# A nanobody against a polyketide cyclase/dehydrase from Halobacteriales

Target: MTLNPSETRIGELSFERTPDGPRLVVSREVDAAPAVVWNLLTDTHCWPEWGPSIVGVACEERFVRAGTRGHVRTVGGLELPFHVTECTDRRWTWRVAGVPATGHRVEPLREGCRVAFEVPPLAAAYTLVCWRALATIDQLARNA

Starting nanobody: EVQLVESGGGLVQAGGSLRLSCVASGITLKDSLLAWYRQPPGNERDWVATILEDDVLYADSVKGRFTVSRDNAKNTLYLQMNSLEPEDTATYYCWDLWNNIWGQGTLVTVSS

Computed backbone of the complex, before any changes:
């Protein structure tokens, strides 16, 4: 497990079993209320702000729930359909273009929360994107 | 018309070095999310490294031995592999994650 690019950033990478099977989990402690972070993760209007791979979202529902469908526009210019597969208390998952994609969760801590992305092992390269997203989520949550 | 083409693979003795290249056409690599993967014979593809702008992450198995770099003028991604071991034997692929394009692969064989 590597803390590149910065040893001063609070970031963790672990291998965990999830309801969807084994995943690489990239996480960060954030000094903000769990609800603030959860709103950032579920508010489709915020996805382009913290998601480095997303430049736009077309979705009738602003806040996702189980069964939400829409499209994301990627930085590569693709418009990909998405389908939210689970959205329970503080964890949501989706499929993008028919393929299982990231899981997203918020774990309350005594002070603040831990925010985590669950990455399918074949998509391990995406963990770099998740680290950047977590840093941005941290900044957005502290400024809220 | 979008292609990624790997090259530089070959047979090398343990302890040796190789530099792999991944040349892109039809897309610009400068701002893309790029990765190297490898597939050992009879196994699934394994992540090797990822680069985005100046940030690079490496799998633990290659850290300190492999270096990723990008030459934007040549639109080329490189993987410098040093201190090669027999377990590094694999077909190496580059992947542009944001455009979802894989190269065809280049075979690296490390003999003991």
């Amino acid at each position: 497990m590597t803390l590149n690019p910065s040893e001063t950033r609070i970031g963790e990478l672990s291998f965990e079993r999830t309801p969807d099977g084994p995943r690489l989990v990239v996480s960060r402690e954030v000094d903000a209320a769990p609800a603030v972070v959860w709103n950032l993760l579920t508010d489709t209007h915020c996805w382009p702000e913290w998601g480095p791979s997303i430049v736009g979202v077309a979705c009738e529902e602003r806040f996702v729930r189980a069964g939400t469908r829409g499209h994301v526009r990627t930085v590569g210019g693709l418009e990909l359909p998405f389908h939210v597969t689970e959205c329970t208390d503080r964890r949501w998952t989706w499929r993008v273009a028919g393929v299982p994609a990231t899981g997203h969760r918020v774990e309350p801590l005594r002070e603040g929360c831990r925010v985590a992305f669950e990455v399918p092992p074949l998509a391990a390269a995406y963990t770099l994107v998740c680290w950047r997203a977590l840093a941005t989520i941290d900044q957005l949550a502290r400024n809220a | 018309e979008v292609q990624l083409v790997e090259s530089g693979g070959g047979l090398v003795q343990a302890g040796g070095s190789l530099r792999l290249s991944c040349v892109a056409s039809g897309i610009t690599l400068k701002d893309s999310l790029l990765a190297w993967y490898r597939q050992p014979p009879g196994n699934e593809r394994d992540w090797v490294a990822t680069i985005l702008e100046d940030d690079v992450l490496y799998a633990d198995s290659v850290k300190g031995r492999f270096t990723v770099s990008r030459d934007n003028a040549k639109n080329t991604l490189y993987l410098q592999m040093n201190s090669l071991e027999p377990e590094d034997t694999a077909t190496y692929y580059c992947w542009d994650l944001w455009n979802n394009i894989w190269g065809q692969g280049t075979l690296v064989t490390v003999s003991s």

The nanobody, our binder, sits against a target helix running from A124 to R132. Binder Y37, W47 and T50 surround the target's A125, CDR2 covers L128 and R132, and W98 in CDR3 reaches the target's S53 and V75. Numbering is sequential along each chain and follows no antibody scheme.

All structures and binding effects here are computed, and none has been checked by experiment. Each variant is compared with the template, the best design up to that point. Mutations always refer to the binder.

## Around the target helix

What does L52W do in CDR2? Predicted affinity is higher, and this variant becomes the template. Leucine touched the target's R132 and made a backbone hydrogen bond to it. Tryptophan spreads across the target's P52, L128, V129 and R132, and that broader cover plausibly outweighs the loss of this bond and another from binder T50.

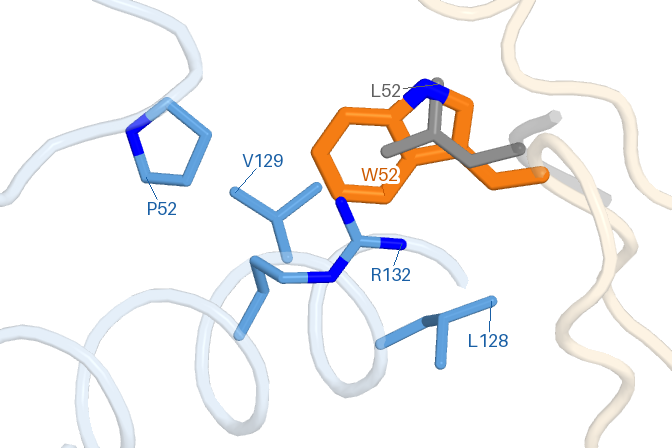
L52W beside target P52, L128, V129 and R132, with the old side chain gray, the new one orange and the target blue. Only one of the repeated predictions is pictured each time, with dashes for its possible hydrogen bonds; a bond that most other predictions lack is treated as absent in the text.

How about L33F in CDR1 with Y58K in CDR2? The modelled interface deteriorates sharply. F33 presses on the target's A125, L128 and V129, where leucine made only glancing contact, and K58 brushes the target's M1 and T2. Binder Y37 loses its hydrogen bond to target A124. The ring may crowd the helix, but either mutation could be responsible.

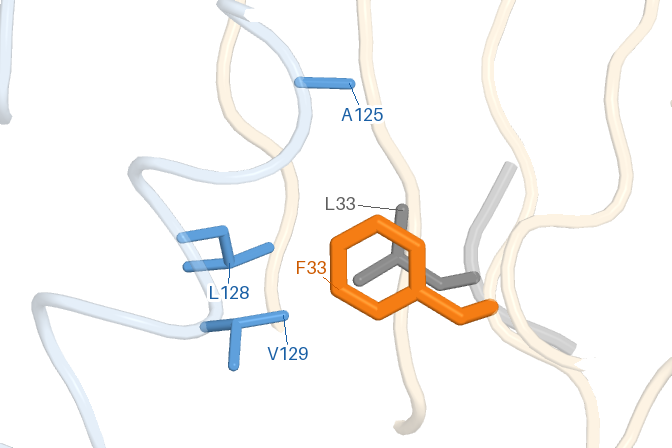
L33F with target A125, L128 and V129.

Suppose we combine L57Q with L97Y in CDR3? The pair is predicted to be strongly deleterious. Q57 trades nonpolar contact with target L128 for a hydrogen bond to target T127, while Y97 meets target Y126 as leucine did. A hydrogen bond may be poor payment for hydrophobic packing, though tyrosine's bulk is also a suspect.

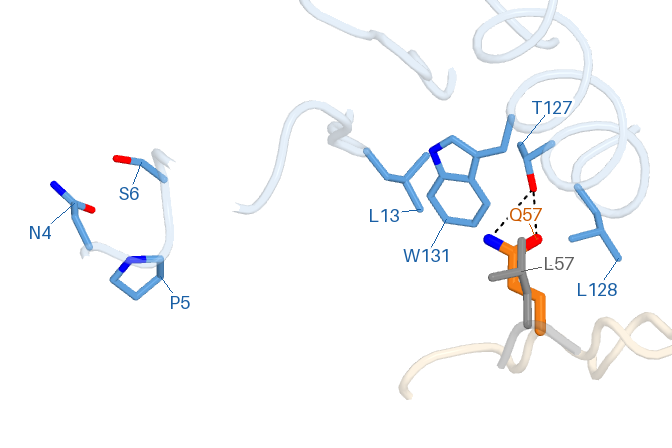
L57Q amid target N4, P5, S6, L13, T127, L128 and W131.

What happens with W52Q and E53W together? Predicted affinity is far lower, and the binder finds no reliable placement. The pair removes both the ring over the helix and E53's salt bridge to target R132. There are no trustworthy new contacts to tell us which matters more.

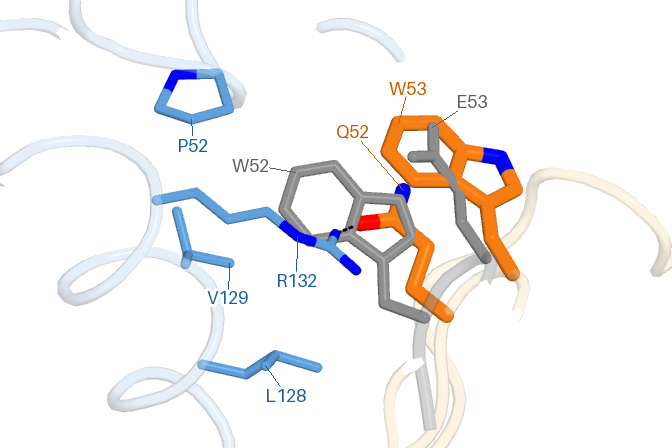
W52Q and E53W with target P52, L128, V129 and R132.

## Between CDR2 and CDR3

And L57M with L97V? The modelled interface improves, and both mutations enter the template. Where L57 rested on target L128, the longer, flexible methionine reaches the target's G11, E12, L13, T127, L128 and W131. V97 leaves target Y126 and just grazes A125.

The binder shifts, giving up Y37's hydrogen bonds to the target backbone. In exchange, W47 meets target L13, D54 pairs backbone to backbone with target R9, and D55 forms a salt bridge to that arginine. Engaging the target's N-terminal segment probably explains the gain, although we cannot divide the credit between the mutations.

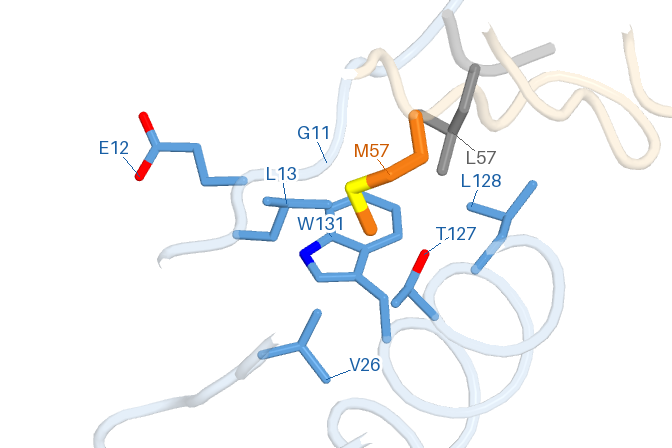
L57M among target G11, E12, L13, V26, T127, L128 and W131.

What does A35I bring to CDR1? It is predicted to be highly deleterious, leaving no dependable binding arrangement. Alanine lay just within reach of the target's A125, so a larger, branched side chain may simply lack room.

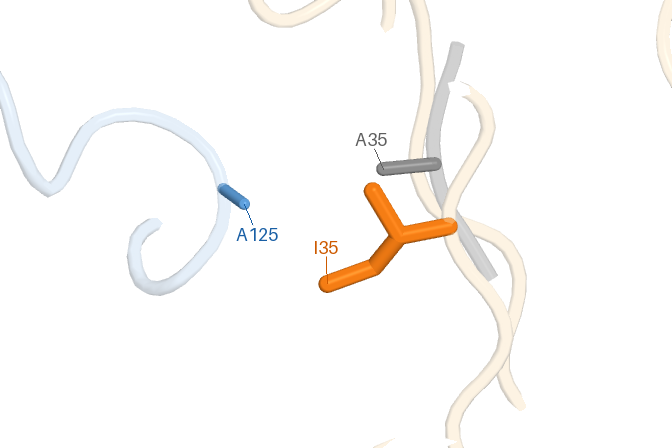
A35I next to target A125.

How does V97F fare? Predicted affinity is much lower. Phenylalanine reaches target Y126, and binder Y37 regains hydrogen bonds to the target backbone. However, D54 loses its backbone bond to target R9, D55 leaves W131, and V56 leaves T8. A ring here seems to buy contact at the start of the helix at CDR2's expense, which would fit the earlier tyrosine too.

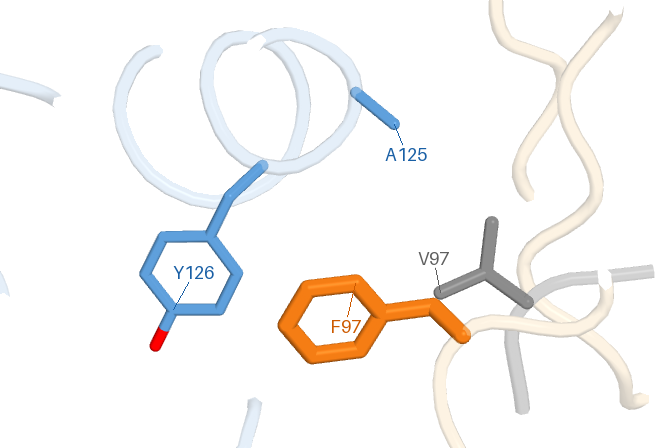
V97F with target A125 and Y126.

What if M57L is paired with N100D in CDR3? The modelled interface deteriorates. Leucine only skims the target's T127 and L128, and D100 grazes target L78, where asparagine had no consistent partner. The binder moves, recovering Y37's hydrogen bonds but losing W47's contact with target L13 and D54's bond to R9. This reversal suggests that methionine supports the N-terminal contacts, though N100D may contribute.

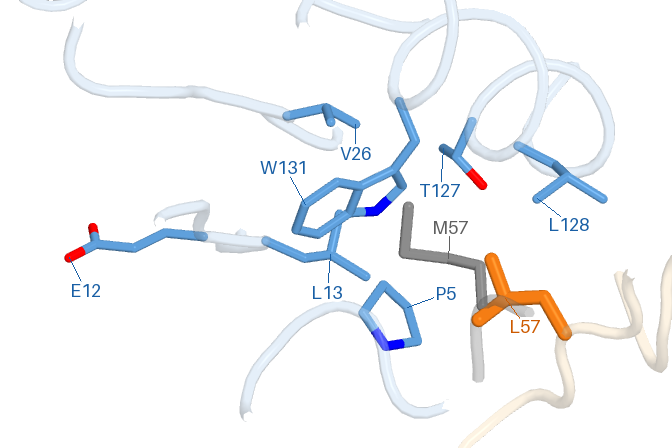
M57L amid target P5, E12, L13, V26, T127, L128 and W131.

## The CDR2 turn and its neighbours

Where do W52L and E53D take us? Together they are predicted to be neutral, so the template stays. L52 loses the target's P52 and V129 but keeps L128 and R132, adding a backbone hydrogen bond to the arginine. D53 preserves the salt bridge. Tryptophan's earlier advantage is not evident in this setting, where a smaller hydrophobic residue appears sufficient.

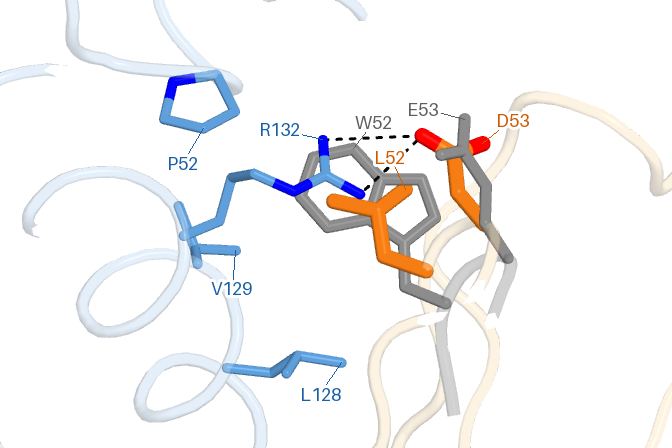
W52L and E53D with target P52, L128, V129 and R132.

What follows from L33V with I51V? Predicted affinity is higher, and the template takes both. V33 touches target V129 more lightly than leucine did, while V51 stays in faint contact with target L128 and now brushes L3. The gains lie elsewhere: T50 hydrogen-bonds to the backbone of target A125, D54 contacts target L3, and D55 lies against R132. Trimming these side chains may let their neighbours settle closer.

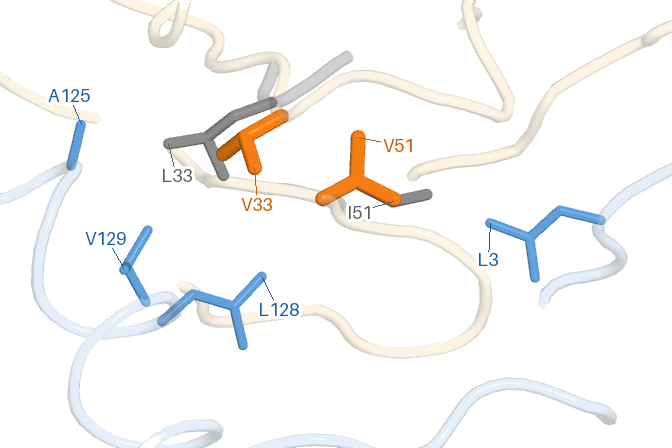
L33V and I51V with target L3, A125, L128 and V129.

Do E53Q and D54P change anything? Predicted affinity is about the same, and neither is kept. Q53 gives up the salt bridge to target R132, while W52 gains a backbone bond to it. P54 retains contact with target L3 and the backbone bond to R9, so that bond does not require aspartate. Framework T67, S69 and R70 lose contacts with the target's P5 and L3, perhaps offsetting any gain.

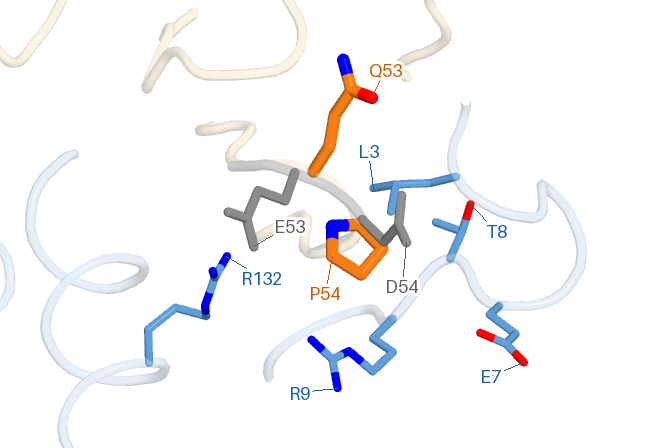
D54P and E53Q with target L3, E7, T8, R9 and R132.

What about T50V with E53Y? The modelled interface deteriorates severely. Valine resembles threonine in shape and touches the target's A125 and L128, but has no hydroxyl to bond with A125's backbone. Y53 loses the salt bridge and finds no lasting partner. The binder shifts, pulling D54 off the target's L3 and R9, and either mutation could be the cause.

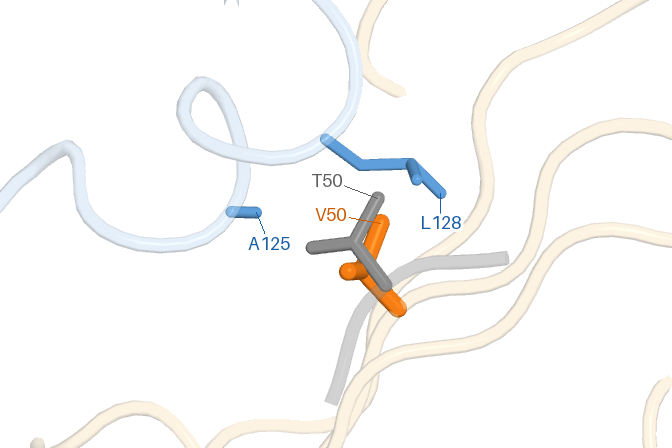
T50V with target A125 and L128.

How do W52E and W98F behave together? They are predicted to be strongly deleterious, and no convincing complex emerges. W52 covered the target's P52 and R132, while W98 spanned its P52, S53, V75 and V129. Putting a charge beside this largely nonpolar patch could be costly, as could shrinking the ring that covers it.

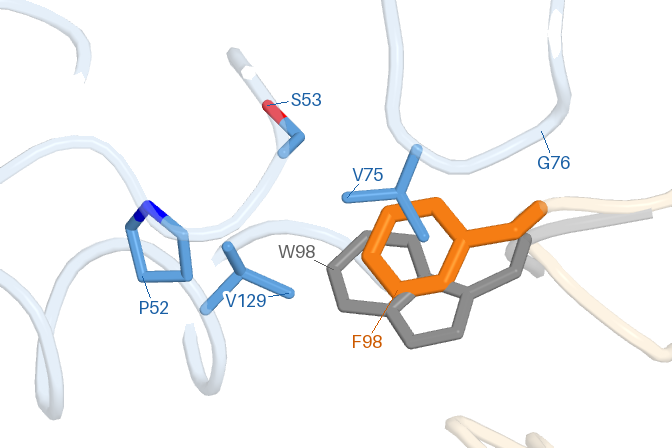
W98F, with the variant overlaid on the earlier design's pose, beside target P52, S53, V75, G76 and V129.

And E53D by itself? It is predicted to be neutral, leaving the template unchanged. This time the shorter acid makes no salt bridge and only brushes the target's L3 and R132, while W52 gains a backbone bond to R132. As with glutamine, the bridge from position 53 looks dispensable.

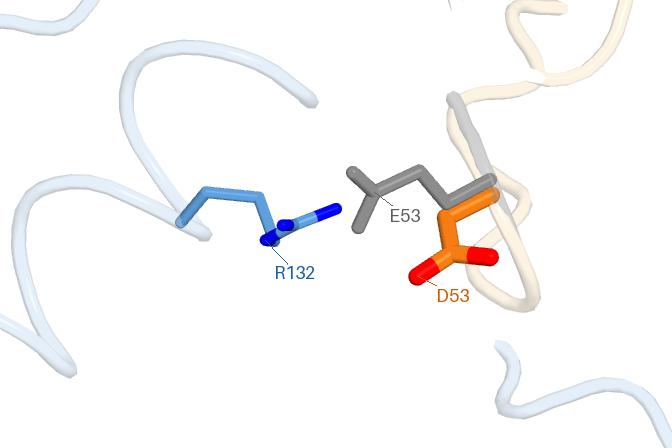
E53D near target R132.

What comes of V33I with W52E? Predicted affinity is far lower, again without a credible placement. V33 only grazed target V129, and W52 lay on the target's P52 and R132. Since both leucine and valine serve at 33, glutamate is the likelier culprit. Every variant with a polar residue at 52 has lost its placement, though each carried a second mutation.

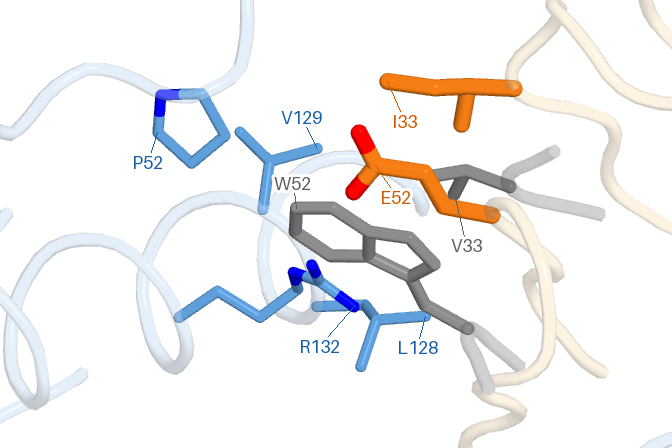
W52E and V33I with target P52, L128, V129 and R132.

## Along the helix face

What does V33F do alone? The modelled interface deteriorates. The ring makes fuller contact than valine, lying on the target's L128 and V129. Yet T50 loses its hydrogen bond to target A125, Y37 leaves that same residue, and S69 leaves target P5. Phenylalanine probably acts as a wedge, consistent with the earlier L33F variant.

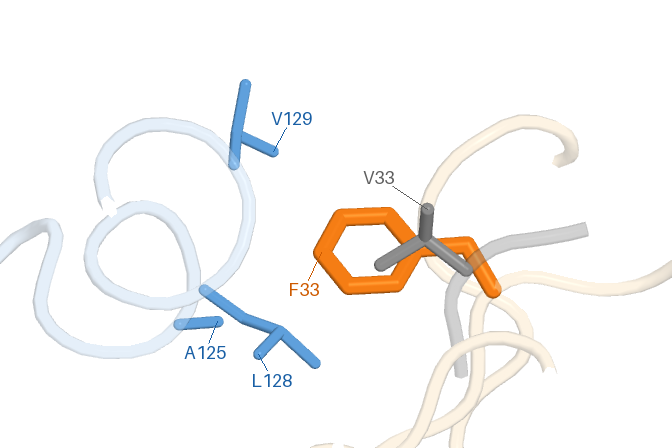
V33F with target A125, L128 and V129.

How does the interface respond to T50P? Predicted affinity is much lower. Proline touches the target's A125 and L128 but, like valine, cannot supply threonine's hydrogen bond, and it may distort the local backbone too. The binder shifts, and Y37, W47 and D54 lose the target's A125, L13 and L3, respectively.

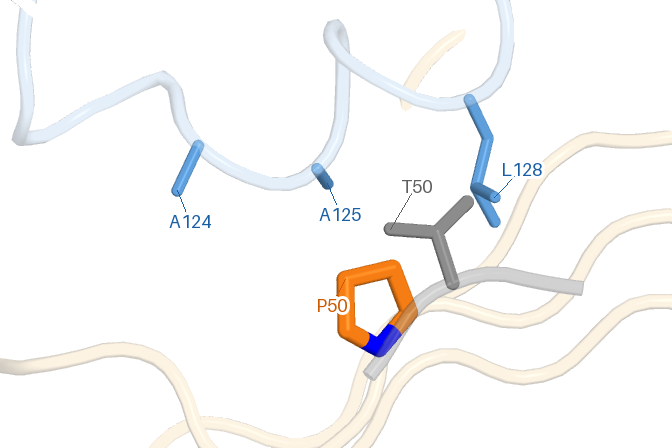
T50P with target A124, A125 and L128.

What is the effect of E53F? It is predicted to be deleterious. Phenylalanine gives up the salt bridge to target R132 without finding a stable contact. As the binder moves, Y37 regains backbone hydrogen bonds, but D54 and D55 lose contacts with target R9. Since aspartate and glutamine are tolerated without the bridge, the aromatic side chain itself is the likelier problem.

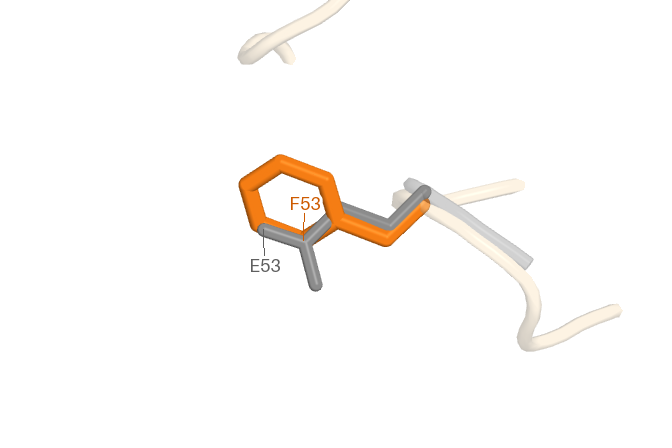
E53F, with the old binder overlaid on the new pose and no target residue close enough to draw.

## What the target asks of a binder

The best design carries L33V, I51V, L52W, L57M and L97V. Its predicted affinity is far higher than the starting nanobody's, and its interface is modelled with confidence.

Final nanobody: EVQLVESGGGLVQAGGSLRLSCVASGITLKDSVLAWYRQPPGNERDWVATVWEDDVMYADSVKGRFTVSRDNAKNTLYLQMNSLEPEDTATYYCWDVWNNIWGQGTLVTVSS

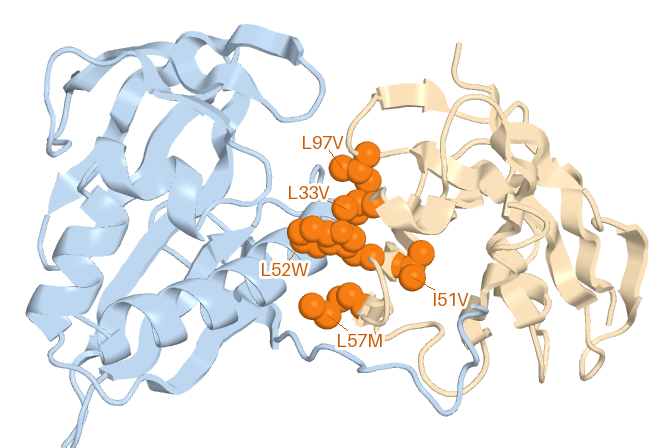
The whole final complex, with the target pale blue, the binder pale orange and the side chains that differ from the start as orange spheres.

The predictions favor a binder that holds the target's helix and N-terminal segment together. Methionine at binder position 57 spans the two, as does W47. Binder D55 forms salt bridges with target R9 and R132, the backbone at 54 and 56 pairs with the N-terminal segment, and framework T67, S69, R70 and N72 extend that contact.

Against the helix, they favor threonine's hydroxyl at 50, a hydrophobic side chain at 52, and compact ones at 33, 35, 51 and 97. W98 covers the patch around target V75, although it was never changed alone. Position 53 accepts an acid or an amide.

The choices to avoid are aromatic rings at 33, 53 and 97, extra bulk at 35, proline at 50, and probably polar residues at 52 and 57. An added contact tends not to help predicted affinity when it costs CDR2 its hold on the target's N-terminal segment.